# Designing a minibinder for ribonuclease VapC

The target is VapC, a bacterial ribonuclease. Its binding site combines an arginine-rich helix, exposed backbone at the start of a strand, and nearby charged side chains.

Target sequence: MIAYVDSSVLLRKVLRQPGSLREWTAVGTGVASALAETECLRTLDRLRLRAGLSDQELARRRQTVFRLLESLEVVEVTAPVLARAAQPLPTELGTLDAIHLATALLWREHRGDDIVMATHDVSLARAARACGLTVVGASGA

Starting binder, a helical protein of 85 residues: GLSPQQREFLAQLERSMLGRAARFVRNNPRAGMTREAAEDVLDVEEYADAAEENGFDSEAERAGVVRYAADLQERLYEEYRRRAQ

Folding the sequences together gives this model.
Amino acid sequence: MIAYVDSSVLLRKVLRQPGSLREWTAVGTGVASALAETECLRTLDRLRLRAGLSDQELARRRQTVFRLLESLEVVEVTAPVLARAAQPLPTELGTLDAIHLATALLWREHRGDDIVMATHDVSLARAARACGLTVVGASGA
Amino acid sequence: GLSPQQREFLAQLERSMLGRAARFVRNNPRAGMTREAAEDVLDVEEYADAAEENGFDSEAERAGVVRYAADLQERLYEEYRRRAQ
């Protein structure tokens, strides 16, 4: 399948957390926003400050973020993406998640192919379903 | 033999790993695939959980899927390590 992955999916892999996306093995083409790099790196920095990650461990986790994104199709946060994220939505959604949703919706429109939303975030999952996307990674949304 | 579901899962696994490796190397033509990059990009441990949901019900069957993925990871690492010129 073709799947759009948000930072919640990437971070579970980067941080080796339990409950990583099981459908990862079914993804033939992964798509992500360039926003996900910033989100992952900001989270790693917050963990360094809060949990005291060593400089070496921070560098290792940052390398994993870059390598994972280099294995995916990365979509830039362009003016059309931002304009689409600003449109009214059927459910509540924060700005960063709205950018993820807009990126996936525009990718589908531009490519003419179905795309699955892969996210562990319940709000993003709900909004994606309301926009007609199949969702994996967020049971009960 | 393998069920149709089990065969489709292994085909999806192979397609996913091949796609990630090719895209990663395309983005890193000079460096290619290091051992550490193969471990990050082609993470074989994810396949044990996914295999359970795809008809690999026993521990031995799931371990077999992980070995299959690990063998593929090693082949892709060797393939793309040599092409990093």

All structures and binding effects here are computed predictions, with no experimental measurement behind them. Each round edits the parent sequence, the best binder so far, and is judged against it. Target residues are always identified as such; all others belong to the binder.

## The arginine-rich helix and the strand edge

What does Asp40Pro do in helix 2? It is predicted to weaken binding greatly. Asp40 forms salt bridges with target Arg60 and Arg67 and a hydrogen bond with target Thr64. Proline lacks that charge and can distort a helix, which may explain why no reliable complex emerges.

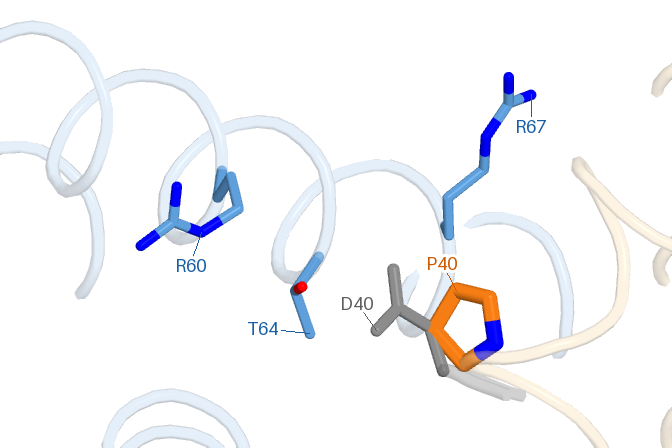
Asp40Pro near target Arg60, Thr64 and Arg67, with the old side chain gray, the new one orange and target residues blue. These views use one predicted model apiece and draw its polar contacts as dashes; the text follows the consensus of the predictions, so the two can differ.

How does Ser16Ala fare in helix 1? The modelled interface improves, and the edit is kept. Serine's hydrogen bond to the backbone of target Val27 gives way to a faint contact, and Asp43 loses its salt bridge to target Lys13. These losses leave the gain unexplained.

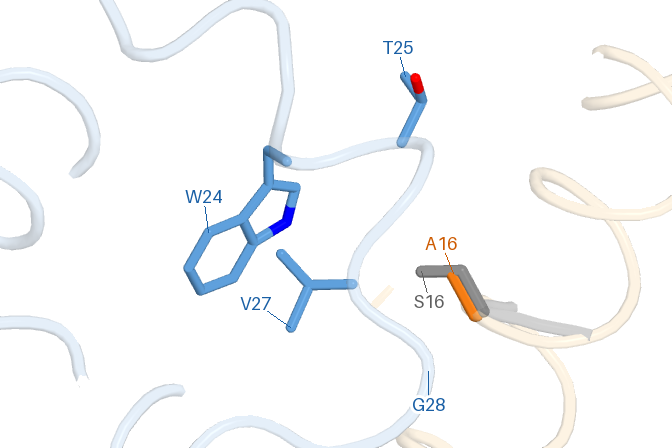
Ser16Ala beside target Trp24, Thr25, Val27 and Gly28.

What about Phe24Arg, further along helix 1? This design is less likely to bind, by the model. Phenylalanine rests against target Arg67, Glu70 and Ser71. Arginine gains a salt bridge to that glutamate but leaves the other two, suggesting that broad packing matters more here.

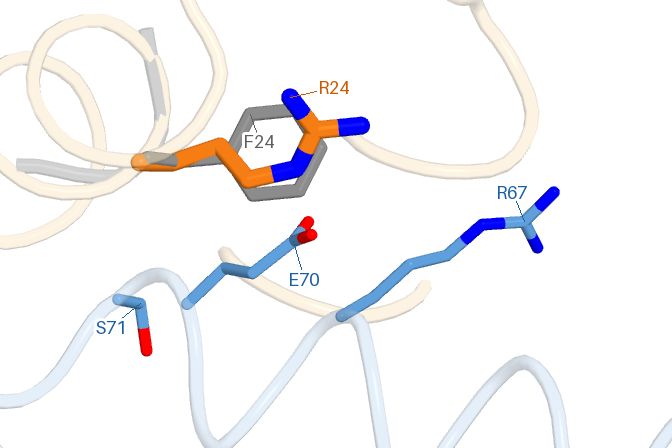
Phe24Arg against target Arg67, Glu70 and Ser71.

## The acidic loop and helix 1

Does Glu45Ser matter, in the loop after helix 2? It is predicted to strengthen binding and joins the parent sequence. Position 45 and Asp43 both lose salt bridges to target Arg16, so contacts offer no explanation, though less crowding of negative charge might help the loop.

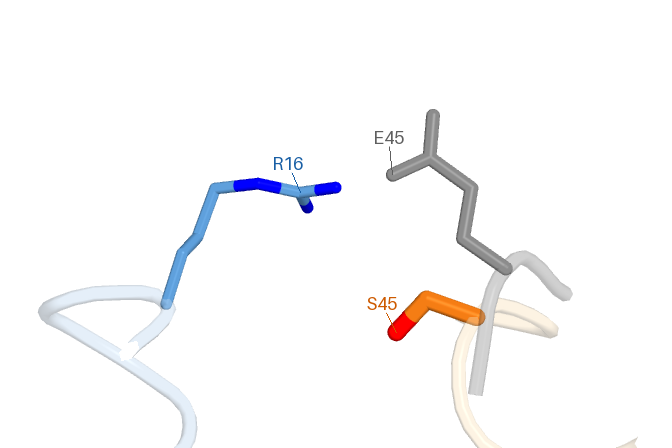
Glu45Ser near target Arg16.

What follows from Phe24Ala? The modelled interface deteriorates sharply. The backbone hydrogen bond with target Glu70 survives, but alanine packs only against target Ser71, probably covering too little surface.

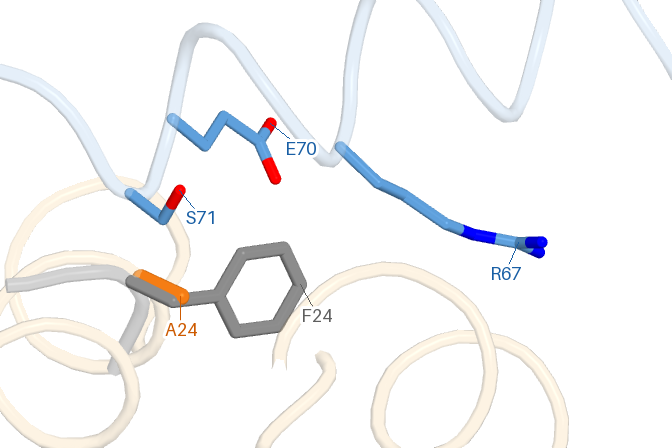
Phe24Ala facing target Arg67, Glu70 and Ser71.

How does Phe24Met/Glu46Leu compare? Binding is predicted to weaken. Methionine lacks the ring's contact with target Arg67. In the loop, leucine trades a salt bridge to target Lys13 and a hydrogen bond to target Ser20 for packing against that serine. Either edit could be responsible.

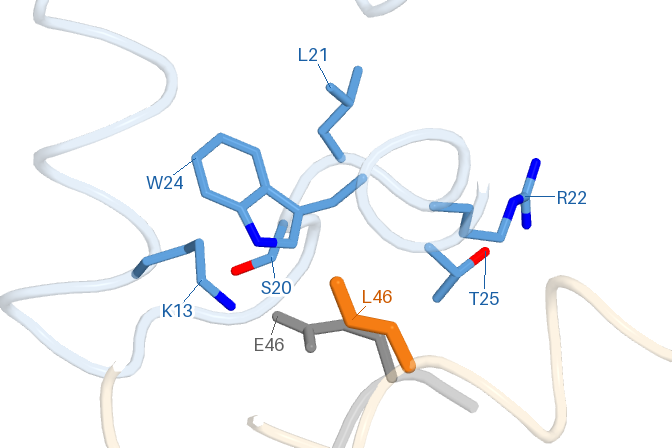
Glu46Leu near target Lys13, Ser20 and Trp24.

Does Arg23Lys make a difference in helix 1? Predicted binding is essentially unchanged, so the parent sequence stays. Both long, positive side chains lie against target Ser71, Leu72 and Glu73, and lysine's added salt bridge to the glutamate brings no evident benefit.

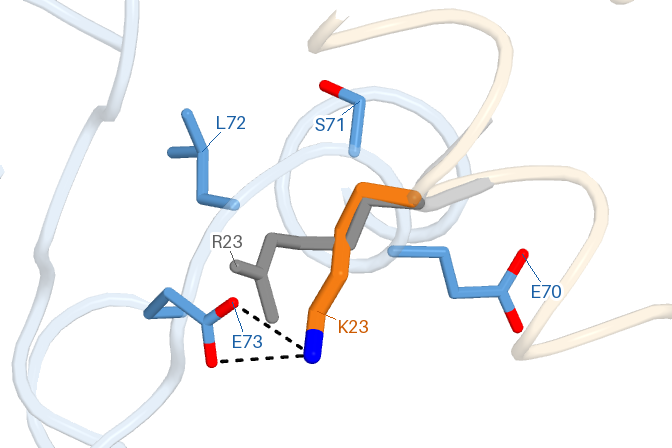
Arg23Lys alongside target Ser71, Leu72 and Glu73.

What happens with Ala16Leu/Thr34Ile? The design is far less likely to bind, by the model, and cannot be placed reliably. Ala16 sits close to target residues Trp24 through Gly28, while loop residue Thr34 only grazes target Arg67. Leucine may be too bulky, but this round does not separate the edits.

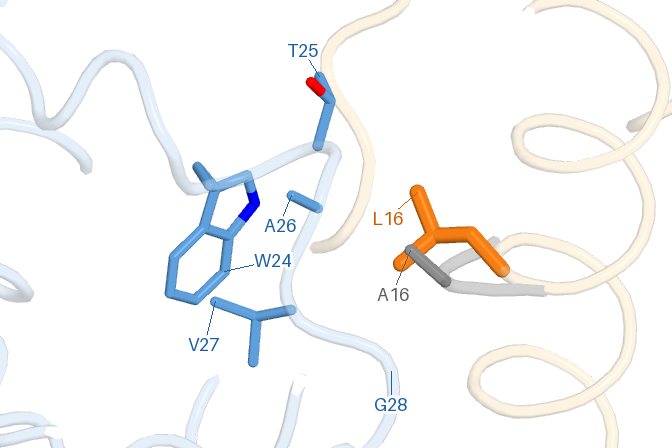
Ala16Leu beside the target stretch from Trp24 to Gly28.

And Leu10Tyr/Arg30Asp/Ser45Trp, spread over helix 1 and two loops? The modelled interface deteriorates greatly. None of these positions holds a lasting target contact before or after, and Glu46 even gains a hydrogen bond to target Trp24. The cause is unclear and might lie in the binder's own fold.

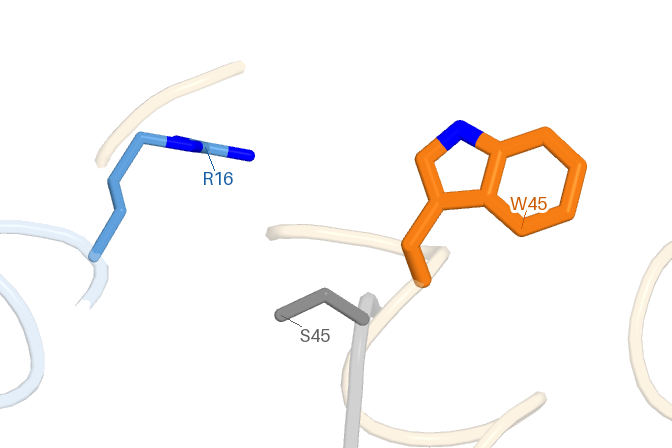
Ser45Trp with target Arg16.

What does Arg20Leu do in helix 1? It is predicted to weaken binding substantially. Leucine still nestles against target Trp24 and Ser71, but its side chain cannot replace arginine's hydrogen bonds to the backbone of target Trp24 and Val27. That loss plausibly contributes, along with lost packing at Asn27 and Ala50.

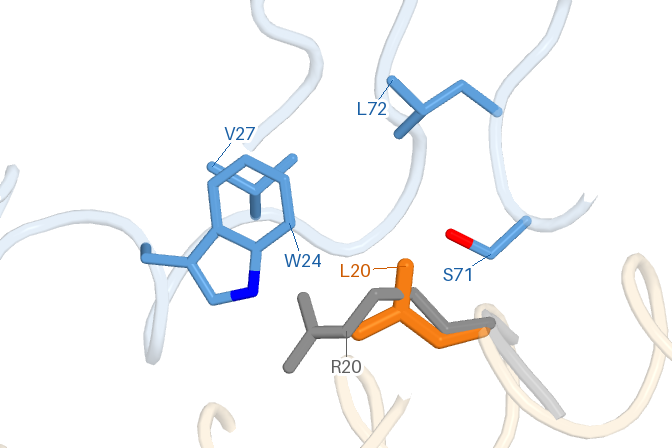
Arg20Leu among target Trp24, Val27, Ser71 and Leu72.

## The faces of helices 2 and 3

How does helix 2 take Glu36Tyr? The design becomes less likely to bind, by the model. Glutamate forms a salt bridge with target Arg67, which tyrosine merely brushes. An acid appears better suited to this positive patch.

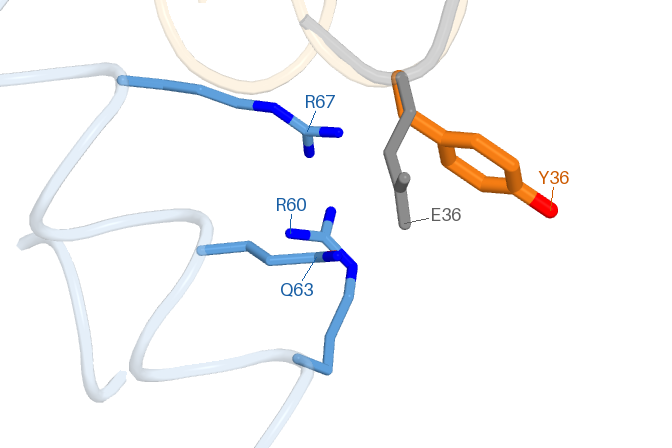
Glu36Tyr near target Arg60, Gln63 and Arg67.

What comes of Ser45Leu/Tyr47Glu/Val66Ile? Predicted binding weakens severely, with no dependable bound arrangement. Of the original residues, only Tyr47 in helix 3 steadily touches the target, at Thr25. Losing its ring may matter, although the loop and helix 4 edits cannot be excluded.

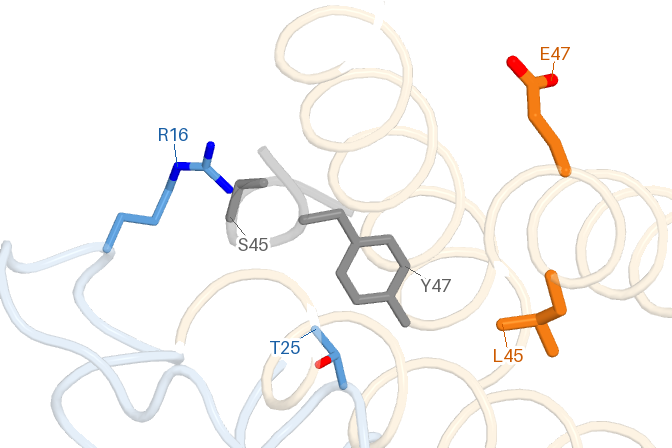
Tyr47Glu/Ser45Leu laid onto the parent's pose, with target Arg16 and Thr25.

## Helix 1 and the surrounding rim

Where does Ala16Ser/Glu53Asp/Gln73Arg lead? The modelled interface improves, and all three edits carry forward. The restored serine meets target Thr25 and hydrogen-bonds to the backbone of target Trp24 and Val27, taking over from Arg20. Leu13 gains a backbone hydrogen bond with target Thr25.

Asp53 in helix 3 preserves a salt bridge to target Arg22, and position 73 in helix 4 has no lasting target contact. Since alanine earlier outperformed serine, the value of Ser16 may depend on context, or the other edits may supply the gain.

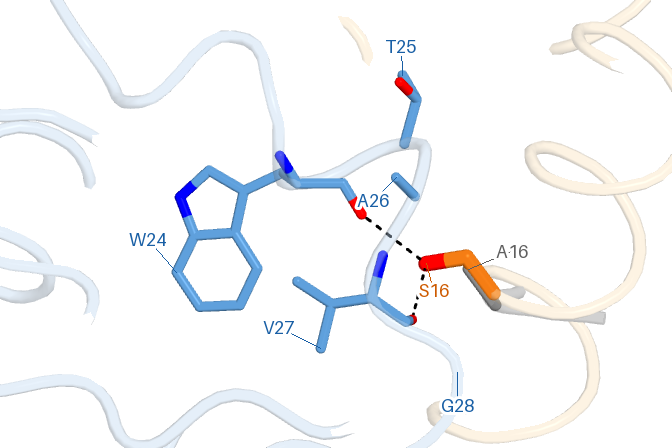
Ala16Ser beside target Trp24, Thr25 and Val27.

Does Phe24Tyr change things? The design is about as likely to bind, by the model, and phenylalanine stays. Tyrosine covers the same target residues, Arg67, Glu70 and Ser71, suggesting that the shared ring is what counts.

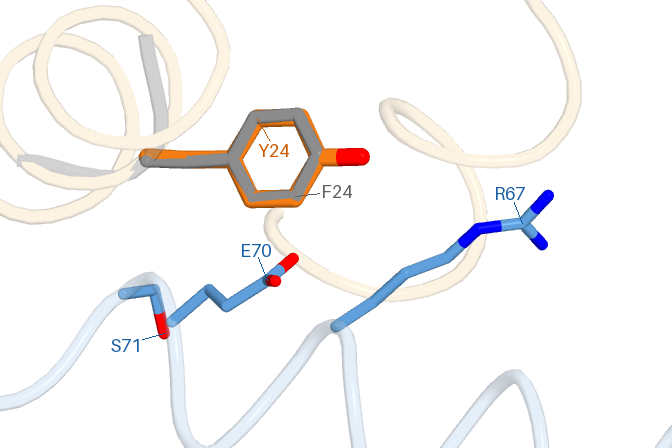
Phe24Tyr against target Arg67, Glu70 and Ser71.

What is the effect of Arg20Trp/Asp49Thr? Binding is predicted to weaken markedly. Tryptophan extends packing from target Ser71 to target Trp24, Val27 and Leu72 and hydrogen-bonds to the valine's backbone, while position 49 in helix 3 stays against target Arg22. However, Leu13 loses its backbone bond and Val41 leaves target Ser71. The large ring may displace its neighbours, though neither edit is tested alone.

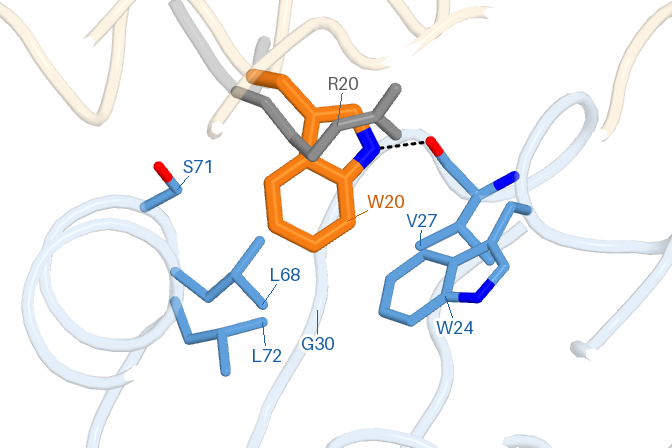
Arg20Trp among target Trp24, Val27, Ser71 and Leu72.

How about Phe24Tyr/Ala50Leu? Predicted binding holds level, and the parent sequence is retained. The ring keeps its partners. Leu50 in helix 3 settles against target Arg22 as Asp49 and Asp53 stop packing there, possibly an even exchange.

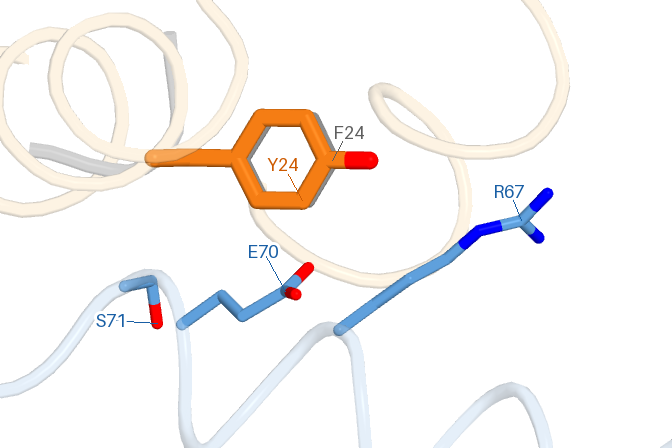
Phe24Tyr facing target Arg67, Glu70 and Ser71.

What does Gly1Met/Met17Ala/Phe24Tyr bring? The modelled interface is neither better nor worse, so none is adopted. Position 1 at the chain's start and position 17 in helix 1 have no persistent target contacts, and tyrosine again packs like phenylalanine.

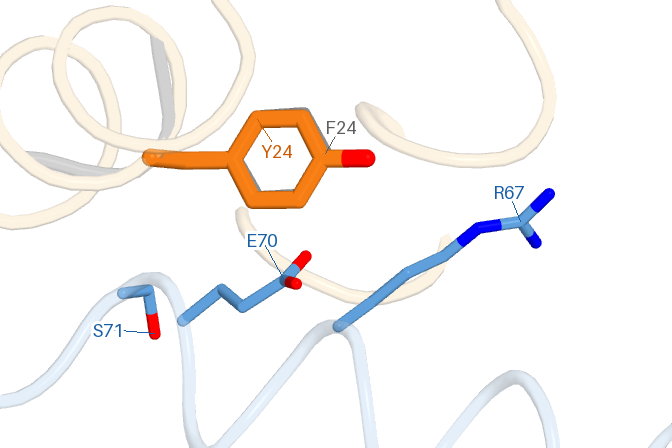
Phe24Tyr with target Arg67, Glu70 and Ser71.

How does Leu18Ile/Glu46Gly fare? The design is more likely to bind, by the model, and becomes the parent sequence. Position 18 in helix 1 stays off the interface, while glycine gives up a salt bridge to target Lys13 and packing against target Trp24. Elsewhere, Asp49 gains a salt bridge and a backbone hydrogen bond to target Arg22, and Leu13 packs against target Thr25. A more flexible loop might let helix 3 settle, but the credit belongs to the pair.

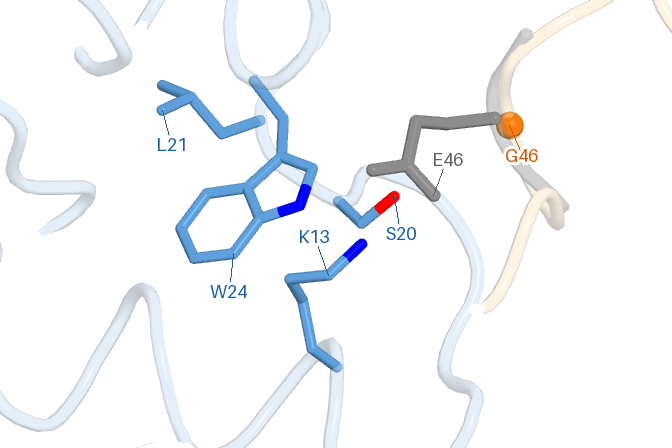
Glu46Gly near target Lys13, Ser20, Leu21 and Trp24.

What results from Asn27Arg/Tyr47Ala/Glu52Arg? The modelled interface deteriorates. Arg27 in helix 1 adds a hydrogen bond to the backbone of target Leu72, and position 52 in helix 3 loses a marginal contact with target Arg22. Ala47 scarcely reaches target Thr25, which also loses Phe9's packing and Leu13's backbone bond. These losses may outweigh the added bond.

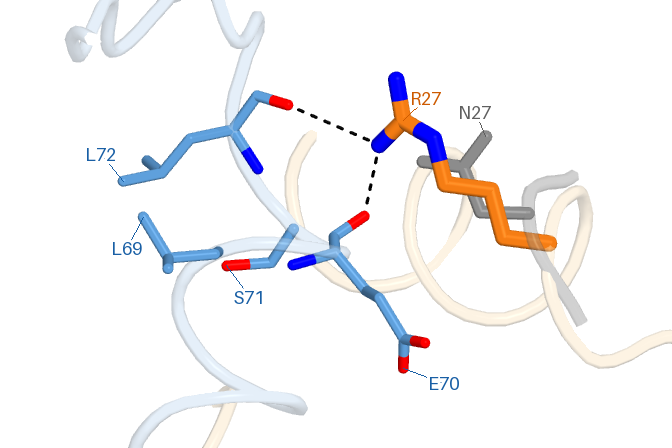
Asn27Arg near target Glu70, Ser71 and Leu72.

## The whole interface

The best design carries Leu18Ile/Glu45Ser/Glu46Gly/Glu53Asp/Gln73Arg, with position 16 back to serine. Its interface is confidently modelled, and it is predicted to be far more likely to bind than the starting binder.

Final sequence: GLSPQQREFLAQLERSMIGRAARFVRNNPRAGMTREAAEDVLDVSGYADAAEDNGFDSEAERAGVVRYAADLRERLYEEYRRRAQ

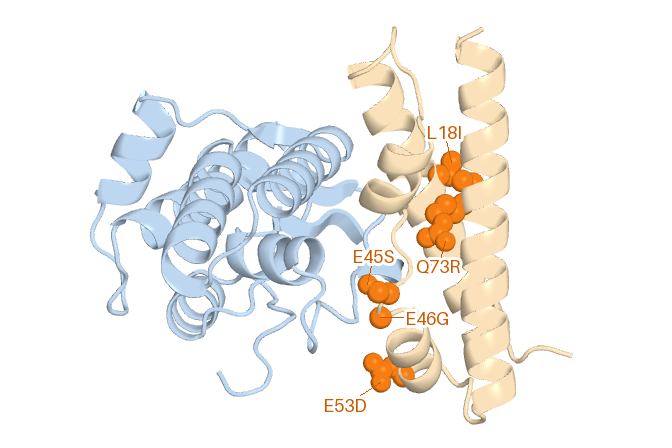
The final complex, with the target pale blue, the binder pale orange and side chains that differ from the start as orange spheres.

The predictions favor acids at binder positions 36 and 40, facing the target's helical arginines, and phenylalanine or tyrosine at 24, spanning target Arg67, Glu70 and Ser71. Along helix 1 they favor a small residue at 16, arginine at 20, and either arginine or lysine at 23. With less direct evidence, they support packing around target Thr25 from Phe9, Leu13 and Tyr47, acids at 49 and 53 for target Arg22, and small, neutral loop residues at 45 and 46.

They argue against proline at 40, losing the ring at 24, and large hydrophobic residues at 16 or 20, though some of that evidence comes from combined edits. An extra salt bridge alone is no assurance of stronger predicted binding.